Antibody substitutions against Paenibacillus 2-oxoglutarate dehydrogenase E1

A glutamate in a short loop between helical segments stood out in this site, within reach of both antibody chains. Around it lay more acidic residues, a few aromatic side chains and stretches of accessible backbone. The target was 2-oxoglutarate dehydrogenase E1 from Paenibacillus, possibly a single domain of it. Every structure and every statement about binding here came from computation, with no experimental measurement behind it.

Target sequence: MKSITIIQPWATLIALGEKKYETRSWPTKHRGPLAIHAGKKIDKEACREHEIRKALERHGYTEDNLPTGAVVAICKLSDCLKSVDTWTDGYELEGRKLIYSPEYEFGDFTPGRFAWELADVNQLHEPIPAKGQQGLWNWEGVRV

Starting antibody Fv: VH: QVQLQESGPGLVKPSETLSLTCTVSGFSITDFGIHWVRQAPGKGLEWLGVIYSGGVTNYNTPFTSRLTISVDTSKNQFSLKLSSVTAADTAVYYCARTYRGSLDHWGQGTLVTVSS VL: EIVLTQSPDFQSVTPKEKVTITCRASQSVGYRLHWYQQKPDQSPKLLIKHADILRSGIPSRFSGSGSGTDFTLTINSLEAEDAATYYCQQDRNKPWTFGQGTKLEIK

Predicted complex (target, then binder):
């Protein structure tokens, strides 16, 4: 299964269904199953931001209890859309898809970047330890 | 550690092309954008544009006809070319790394003087 | 284009005073406003990101506040090393823009 490594809190925000898009400087043609791997690093400053802190606290998370070094969710990569414009209330992706708060606080939608649309997110009951890699990588740790 | 270093000629003649290189290390260039910012002597900061490792660029409007920003991922190098320069293009030129909209690491800057 | 207007342009300050610098945006930028310190002959240094998040390693006497159009950088007890030019920057909309700068000098 393809996996992507994401630093915290962004990986957990995806797993919780709060963050709908993963934003990257590079596009992908991959579609379908995607494992969300939480890297070892935690951006503690991001955890203190207004919308991020509120979203984490709704689910009992703080900067001190986020899972690291593990796969935390399985989802479907449904689309990869270029961010193409800005306006006073948000961002526009190609295909006239609009991004509003709090989603834009959960990512970087600067025009020219790419938003990876994530669907069917299923948080794992127990994170599965795994080493991360750069980019999209093959993860084999899933038991059926 | 994260490092950015600008290099290029310090003197450029009017009407010619200013050409600079930013060499980076200590981070994966696939995850960050590289911005160019300049500062005329005694003046404020001016954003020129950004490039991402996939080659996608965004330029400040006054510069769209004269500015080219490019990347060589095999060398961890970013380049700036500004054509048809005048004395108004005399400035210190910085490259800087973005993380979520802020410029968290800057090069030392390099002064480029446009003079006959 | 979003214009950032800082106030004051210049201030002569005494050590241990509280210093306040403002940045006003011509349109709402939400929390997408950042503060930089630039000492003479040096590169800018990020102090505060996203209006009020202090960067790791920056002294706690620096703080930021505001949202939308009105933002403030505060130095609660000025030290001599804080003499510098301060810039705000927005990344909400292209082109990215900086305020004109606020220069602090020590009396």

Antibody residues carry the prefix H: for the heavy chain or L: for the light chain, and target residues carry none. Numbering is sequential along each chain shown and follows no antibody scheme. Each step made a pair of substitutions in the parent, meaning the best design up to that point.

Step 1 combined H:S28H in CDR-H1 with L:D91F in CDR-L3. H:S28 had no stable contact with the target, and L:D91 only grazed Y91. Predicted affinity was essentially unchanged, and the parent was kept. Neither new ring engaged the target, which probably explained the indifference. A hydrogen bond from H:Y99 to D43 disappeared at no evident cost.

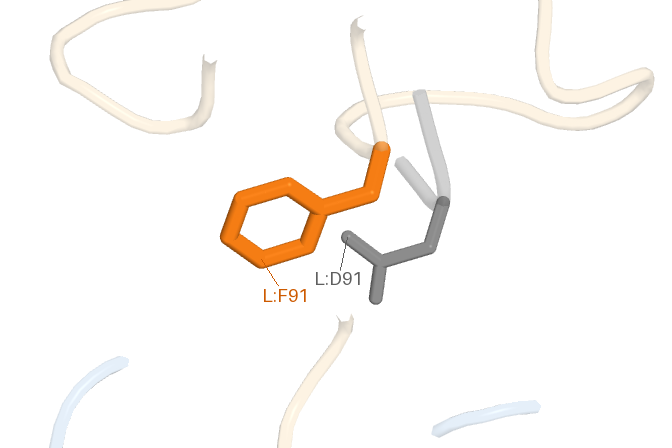
L:D91F, with no target residue near enough to draw; close-ups show the old side chain in gray, the new one in orange and target residues in blue. Here and below, any dashes link polar atoms that lie close in one sampled model; the discussion ignores those that don't recur across predictions.

Step 2 made L:I53K in CDR-L2 and L:N93S in CDR-L3. The isoleucine had rested against E45, R48 and E49, while the asparagine brushed T86. Computed binding went down sharply, and both substitutions were dropped. The variant could not be placed reliably on the target, so its contacts offered no explanation. Lysine may have been a poor replacement for branched, nonpolar packing, even with glutamates nearby.

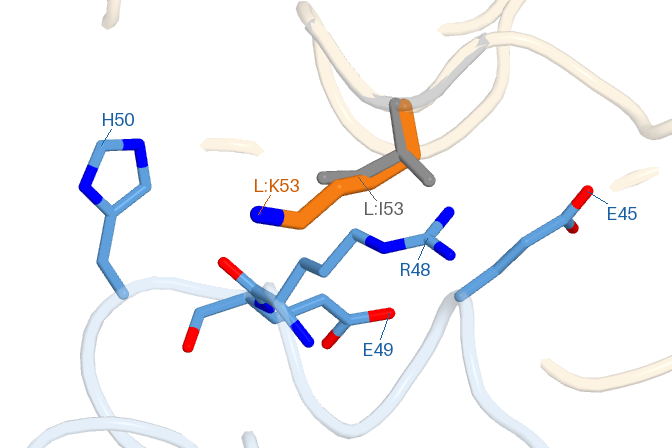
L:I53K laid onto the parent's pose, beside target E45, R48, E49 and H50.

Step 3 paired H:V56G in CDR-H2 with H:R100S in CDR-H3. The valine had lain against G112. The arginine had packed against W10, formed a salt bridge with E49 and hydrogen-bonded to the E105 backbone. The predicted effect was strongly negative, and the parent stayed. No trustworthy complex emerged. Losing the arginine's reach and charge was the likelier cause, although glycine could also have loosened CDR-H2.

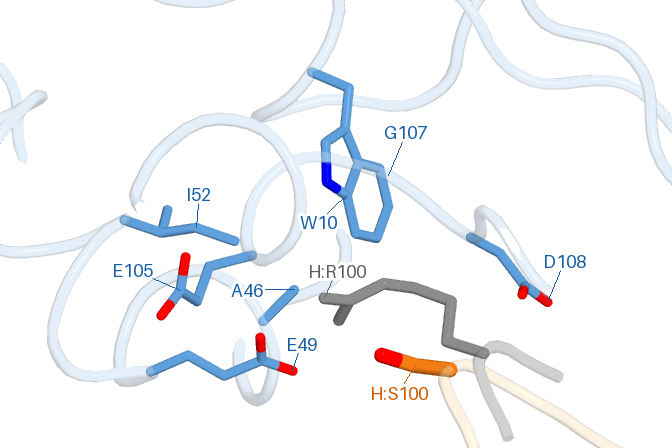
H:R100S among target residues including W10, E49, E105 and G107.

Step 4 introduced H:D31R in CDR-H1 and H:Y52Q in CDR-H2. The aspartate had lightly touched S25, and the tyrosine had leaned on R113. Predicted affinity decreased, so neither was retained. H:R31 found no steady partner, and H:Q52 lay against T110 instead of R113. Either the lost aromatic surface or a new positive charge in the neighborhood of R113 could have been responsible.

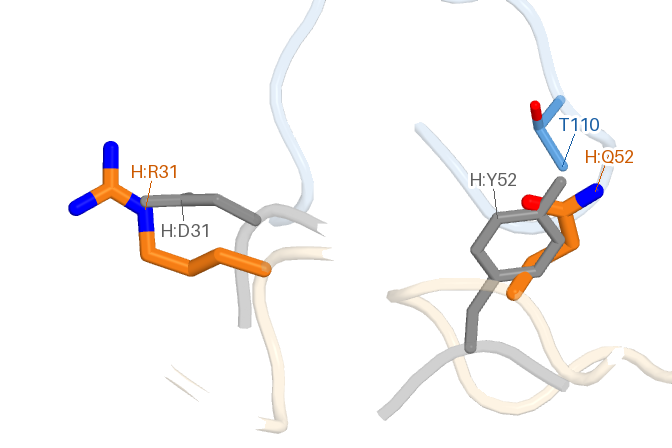
H:Y52Q and H:D31R with target T110, the parent laid onto the new pose.

Step 5 tried H:Y99H in CDR-H3 with L:D91K. The tyrosine had hydrogen-bonded to D43, and the aspartate had just reached Y91. Computed binding held about level, leaving the parent in place. Neither new residue made a lasting contact. Elsewhere, H:N58 gained a hydrogen bond to T86, while L:R92 lost its bond to the T88 backbone. As in step 1, the bond to D43 appeared dispensable.

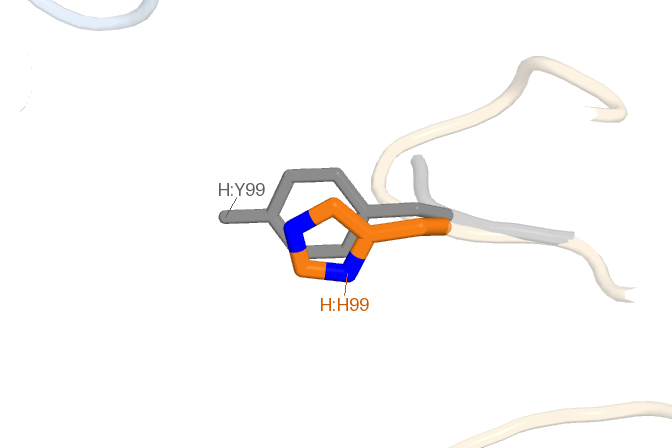
H:Y99H, with the parent laid onto the new pose and no target residue close enough to draw.

Step 6 made H:V56I, at the valine lying against G112, and L:Q27L, at a CDR-L1 position with no regular target contact. Predicted affinity increased, and this variant became the parent. H:I56 now packed against V84 on a target strand, whereas L:L27 remained unengaged. A larger branched side chain reaching a hydrophobic partner was a plausible reason, though the substitutions were not tested separately.

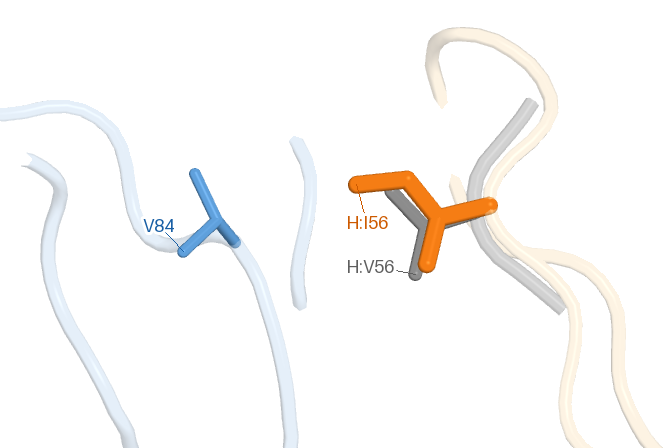
H:V56I and target V84, with the earlier binder laid onto the new pose.

Step 7 combined H:R100K with L:Y31L in CDR-L1. In the new parent, the arginine formed a salt bridge with E49 and hydrogen bonds to the backbone of E105 and G107, and the tyrosine sat against target H50. Computed binding went down a long way, and the pair was discarded. H:K100 kept the backbone bonds and touched D108 but lost E49, which paired with the framework residue L:K49 instead. L:L31 still met H50. Lysine seemed unable to span the partners that arginine's broad guanidinium group had joined, but the missing ring at L:31 may also have mattered.

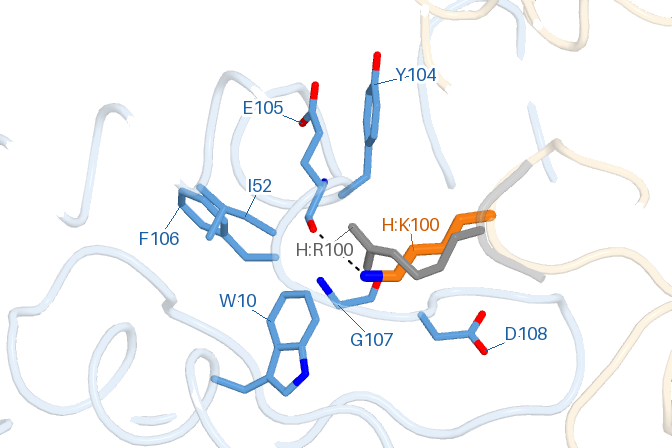
H:R100K with target W10, I52 and the stretch from Y104 to D108.

Step 8 brought in H:N58V in CDR-H2 and L:Y31W. The asparagine had no persistent contact, and the tyrosine had packed against target H50. The predicted effect was neutral, and the parent was retained. H:V58 stayed out of contact, and L:W31 took over the packing on H50, so the larger ring apparently added nothing useful.

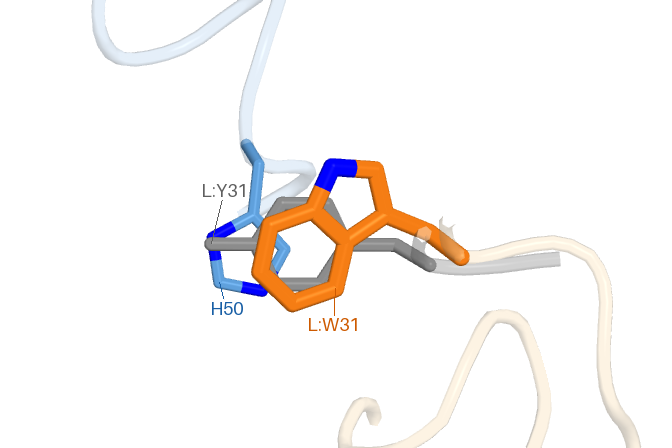
L:Y31W beside target H50.

Step 9 joined H:G33A in CDR-H1 to L:N93S. The glycine had skimmed T110, and the asparagine in this parent rested on T88. Predicted affinity hardly moved, and neither substitution was adopted. H:A33 and L:S93 made only glancing contact with those same residues. The tolerance of L:N93S here suggested that L:I53K had caused the loss in step 2.

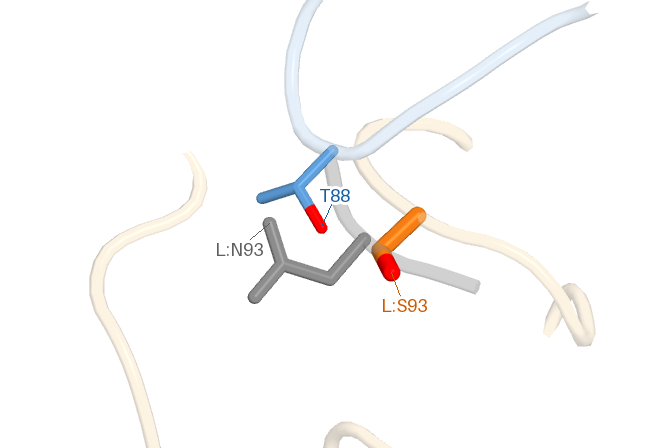
L:N93S beside target T88.

Step 10 made H:D31S and, in CDR-L1, L:R32K. The aspartate had a hydrogen bond to S25 and a salt bridge with R113, and the arginine had a hydrogen bond to Y104. Computed binding stayed about the same, as did the parent. Both new side chains merely brushed the former partners, while H:I56 gained packing against P111. That gain may have compensated, or the polar contacts may have been worth little in competition with water.

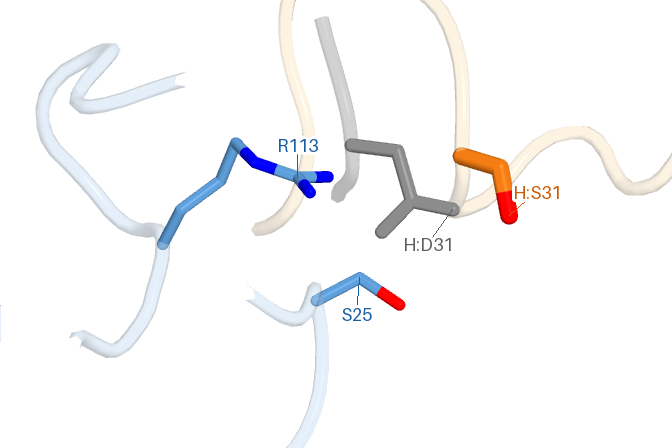
H:D31S with target S25 and R113.

Step 11 paired L:I53T with L:K94R in CDR-L3. The isoleucine had covered E45, R48 and E49, and the lysine had a salt bridge with D85 and a hydrogen bond to T86. The predicted effect was negative, and the variant was set aside. L:T53 packed against E49 alone, and neighboring L:D52 lost its hydrogen bond to target H50. L:R94 kept the bridge to D85 and touched P111. The smaller, more polar threonine probably covered its patch less well.

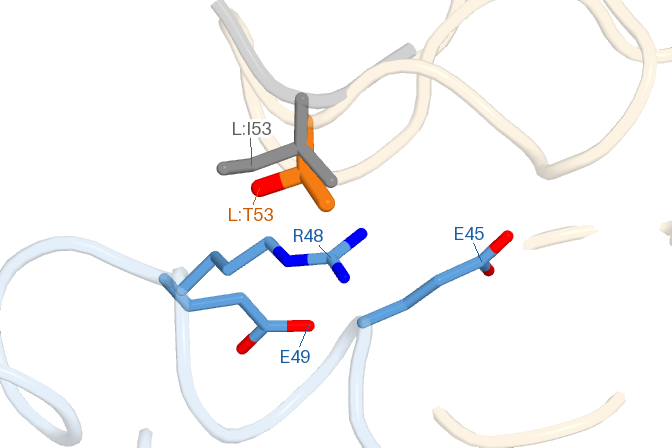
L:I53T facing target E45, R48 and E49.

Step 12 made L:I53V and L:K94R, replacing the same isoleucine on E45, R48 and E49 and the same lysine bound to D85 and T86. Computed binding went up, and both substitutions passed into the new parent. L:V53 kept all the isoleucine's partners. L:R94 hydrogen-bonded to the side chain and backbone of T86, without the bridge to D85. Because this variant differed from the previous one only at L:53, valine was clearly favored over the similarly shaped threonine, probably because a methyl group suited the aliphatic stems of these charged residues better than a hydroxyl. Which substitution produced the gain over the parent remained unresolved.

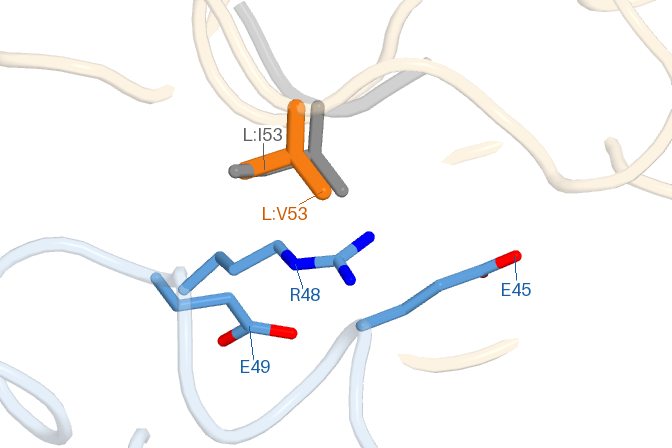
L:I53V facing target E45, R48 and E49.

Step 13 introduced H:S53N in CDR-H2 and L:H50P in CDR-L2. The serine had grazed P111 and G112, while the histidine had both packed against E49 and hydrogen-bonded to it. Predicted affinity decreased, and the parent stood. H:N53 only skimmed S25 and G112. L:P50 still touched E49 but could not donate a hydrogen bond. That loss, or proline's constraint on the loop, was the likelier explanation.

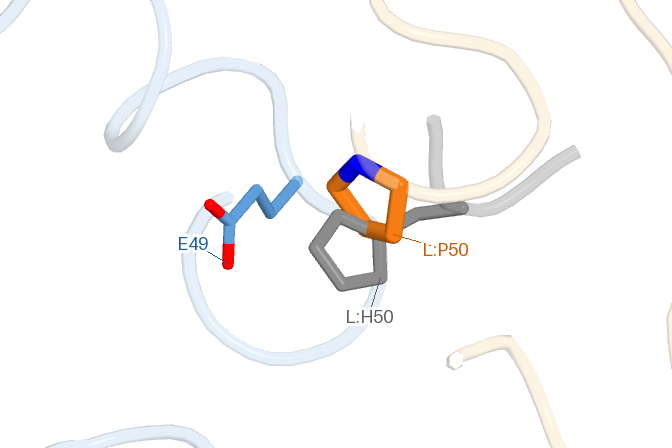
L:H50P beside target E49.

Step 14 combined H:D31Q with H:R100Y. The aspartate had formed a salt bridge with R113, and the arginine had engaged W10, E49 and the E105 backbone. A large decrease in predicted affinity followed, and neither was kept. The model gave no dependable pose from which to read contacts. Since H:31 had tolerated serine, suspicion fell mainly on the tyrosine, which had no positive charge to offer E49.

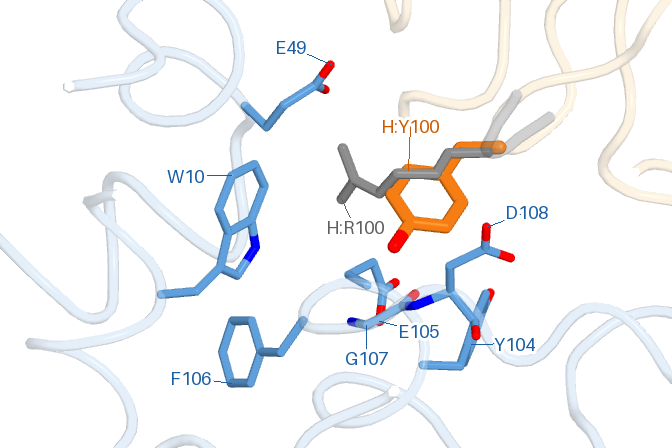
H:R100Y with target W10, E49 and the stretch from Y104 to D108.

Step 15 tried H:G33L with L:R55K in CDR-L2. Both old residues had made marginal contacts, the glycine with T110 and the arginine with E45. Computed binding went down steeply, and the parent was unchanged. H:L33 packed against T110, and L:K55 still only brushed E45, so the contacts alone did not explain the loss. With alanine tolerated at H:33, leucine may simply have been too bulky for the space.

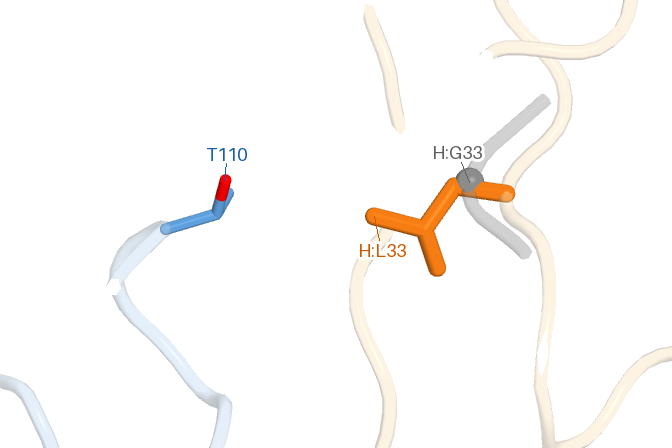
H:G33L and target T110, with the parent laid onto the new pose.

Step 16 paired H:R100Y with L:R55N. The heavy-chain arginine had contacted W10, E49 and the E105 backbone, and the light-chain arginine had just reached E45. The predicted effect was severely negative, and the pair was dropped. Again no reliable pose was found. The same result with a different companion substitution strengthened the inference that tyrosine could not stand in for H:R100.

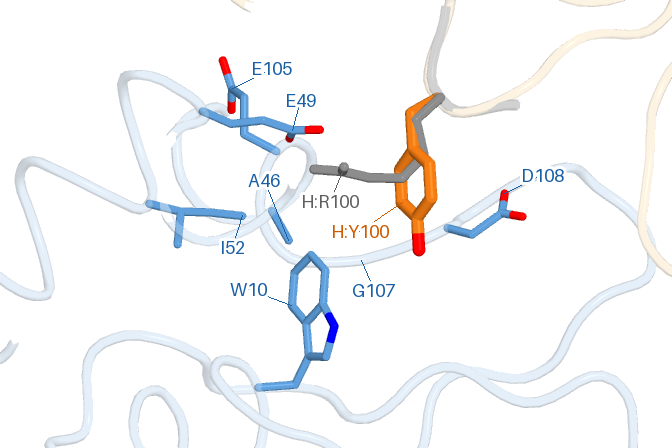
H:R100Y among target residues including W10, A46, E49 and E105.

Step 17 made H:I29V in CDR-H1 and H:S53I. The isoleucine had no stable contact, and the serine had lightly touched P111 and G112. Predicted affinity increased, and both substitutions were kept. H:I53 packed against S25, G112 and R113, while H:V29 stayed out of contact. Isoleucine probably filled a space that the polar serine and asparagine had only bordered, although an indirect contribution from H:I29V could not be excluded.

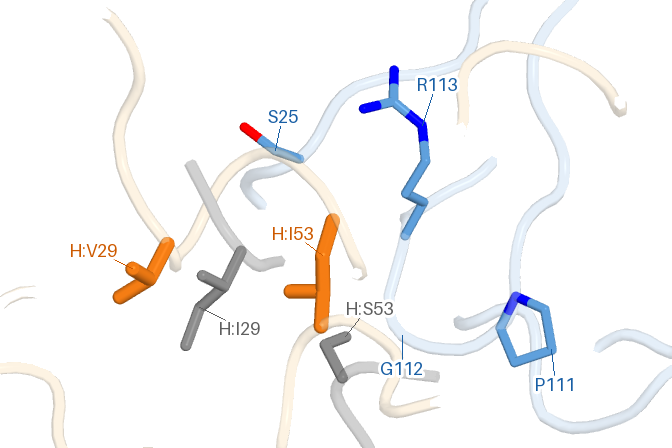
H:S53I and H:I29V with target S25, P111, G112 and R113.

The design from step 17 was the best overall, with a confidently modelled interface and computed binding far above that of the start. It carried H:I29V, H:S53I, H:V56I, L:Q27L, L:I53V and L:K94R.

Final antibody Fv: VH: QVQLQESGPGLVKPSETLSLTCTVSGFSVTDFGIHWVRQAPGKGLEWLGVIYIGGITNYNTPFTSRLTISVDTSKNQFSLKLSSVTAADTAVYYCARTYRGSLDHWGQGTLVTVSS VL: EIVLTQSPDFQSVTPKEKVTITCRASLSVGYRLHWYQQKPDQSPKLLIKHADVLRSGIPSRFSGSGSGTDFTLTINSLEAEDAATYYCQQDRNRPWTFGQGTKLEIK

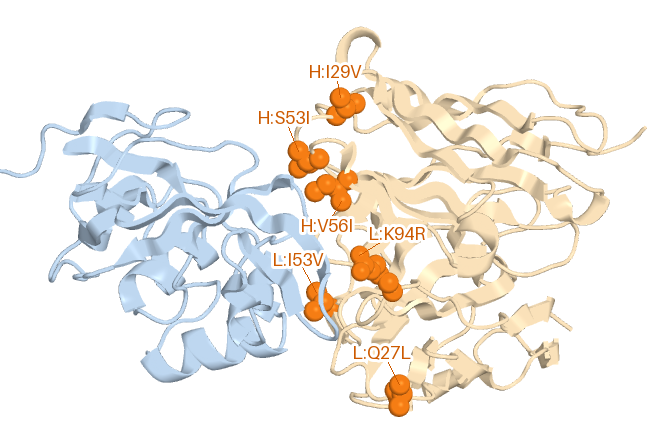
The final complex, with the target in pale blue, the antibody in pale orange and side chains that differ from the start as orange spheres.

Overall, the predictions favored a binder that met this acidic surface with well-placed positive charges and hydrogen-bond donors. Foremost was arginine at H:100, linking E49 to the backbone of E105 and G107. Every variant lacking it fared far worse, though each also carried another substitution. In the final model, L:H50 also bonded to E49, L:K49 and L:S56 held E45, L:R32 and L:R92 paired with D89, and L:R94 engaged D85 and T86.

Around these polar contacts, the predictions favored branched hydrophobic side chains: valine at L:53 across E45, R48 and E49, isoleucine at H:53 against S25, G112 and R113, and isoleucine at H:56 near V84 and P111. Aromatic rings appeared worth keeping at H:52, finally against T110 and P111, and at L:31, against target H50. H:28, H:58, H:99, L:91 and L:93 seemed tolerant of the replacements tried. With the caution due to paired substitutions, the predictions argued against replacing H:R100, even with lysine, and against a polar or charged residue at L:53, proline at L:50 or a bulky side chain at H:33.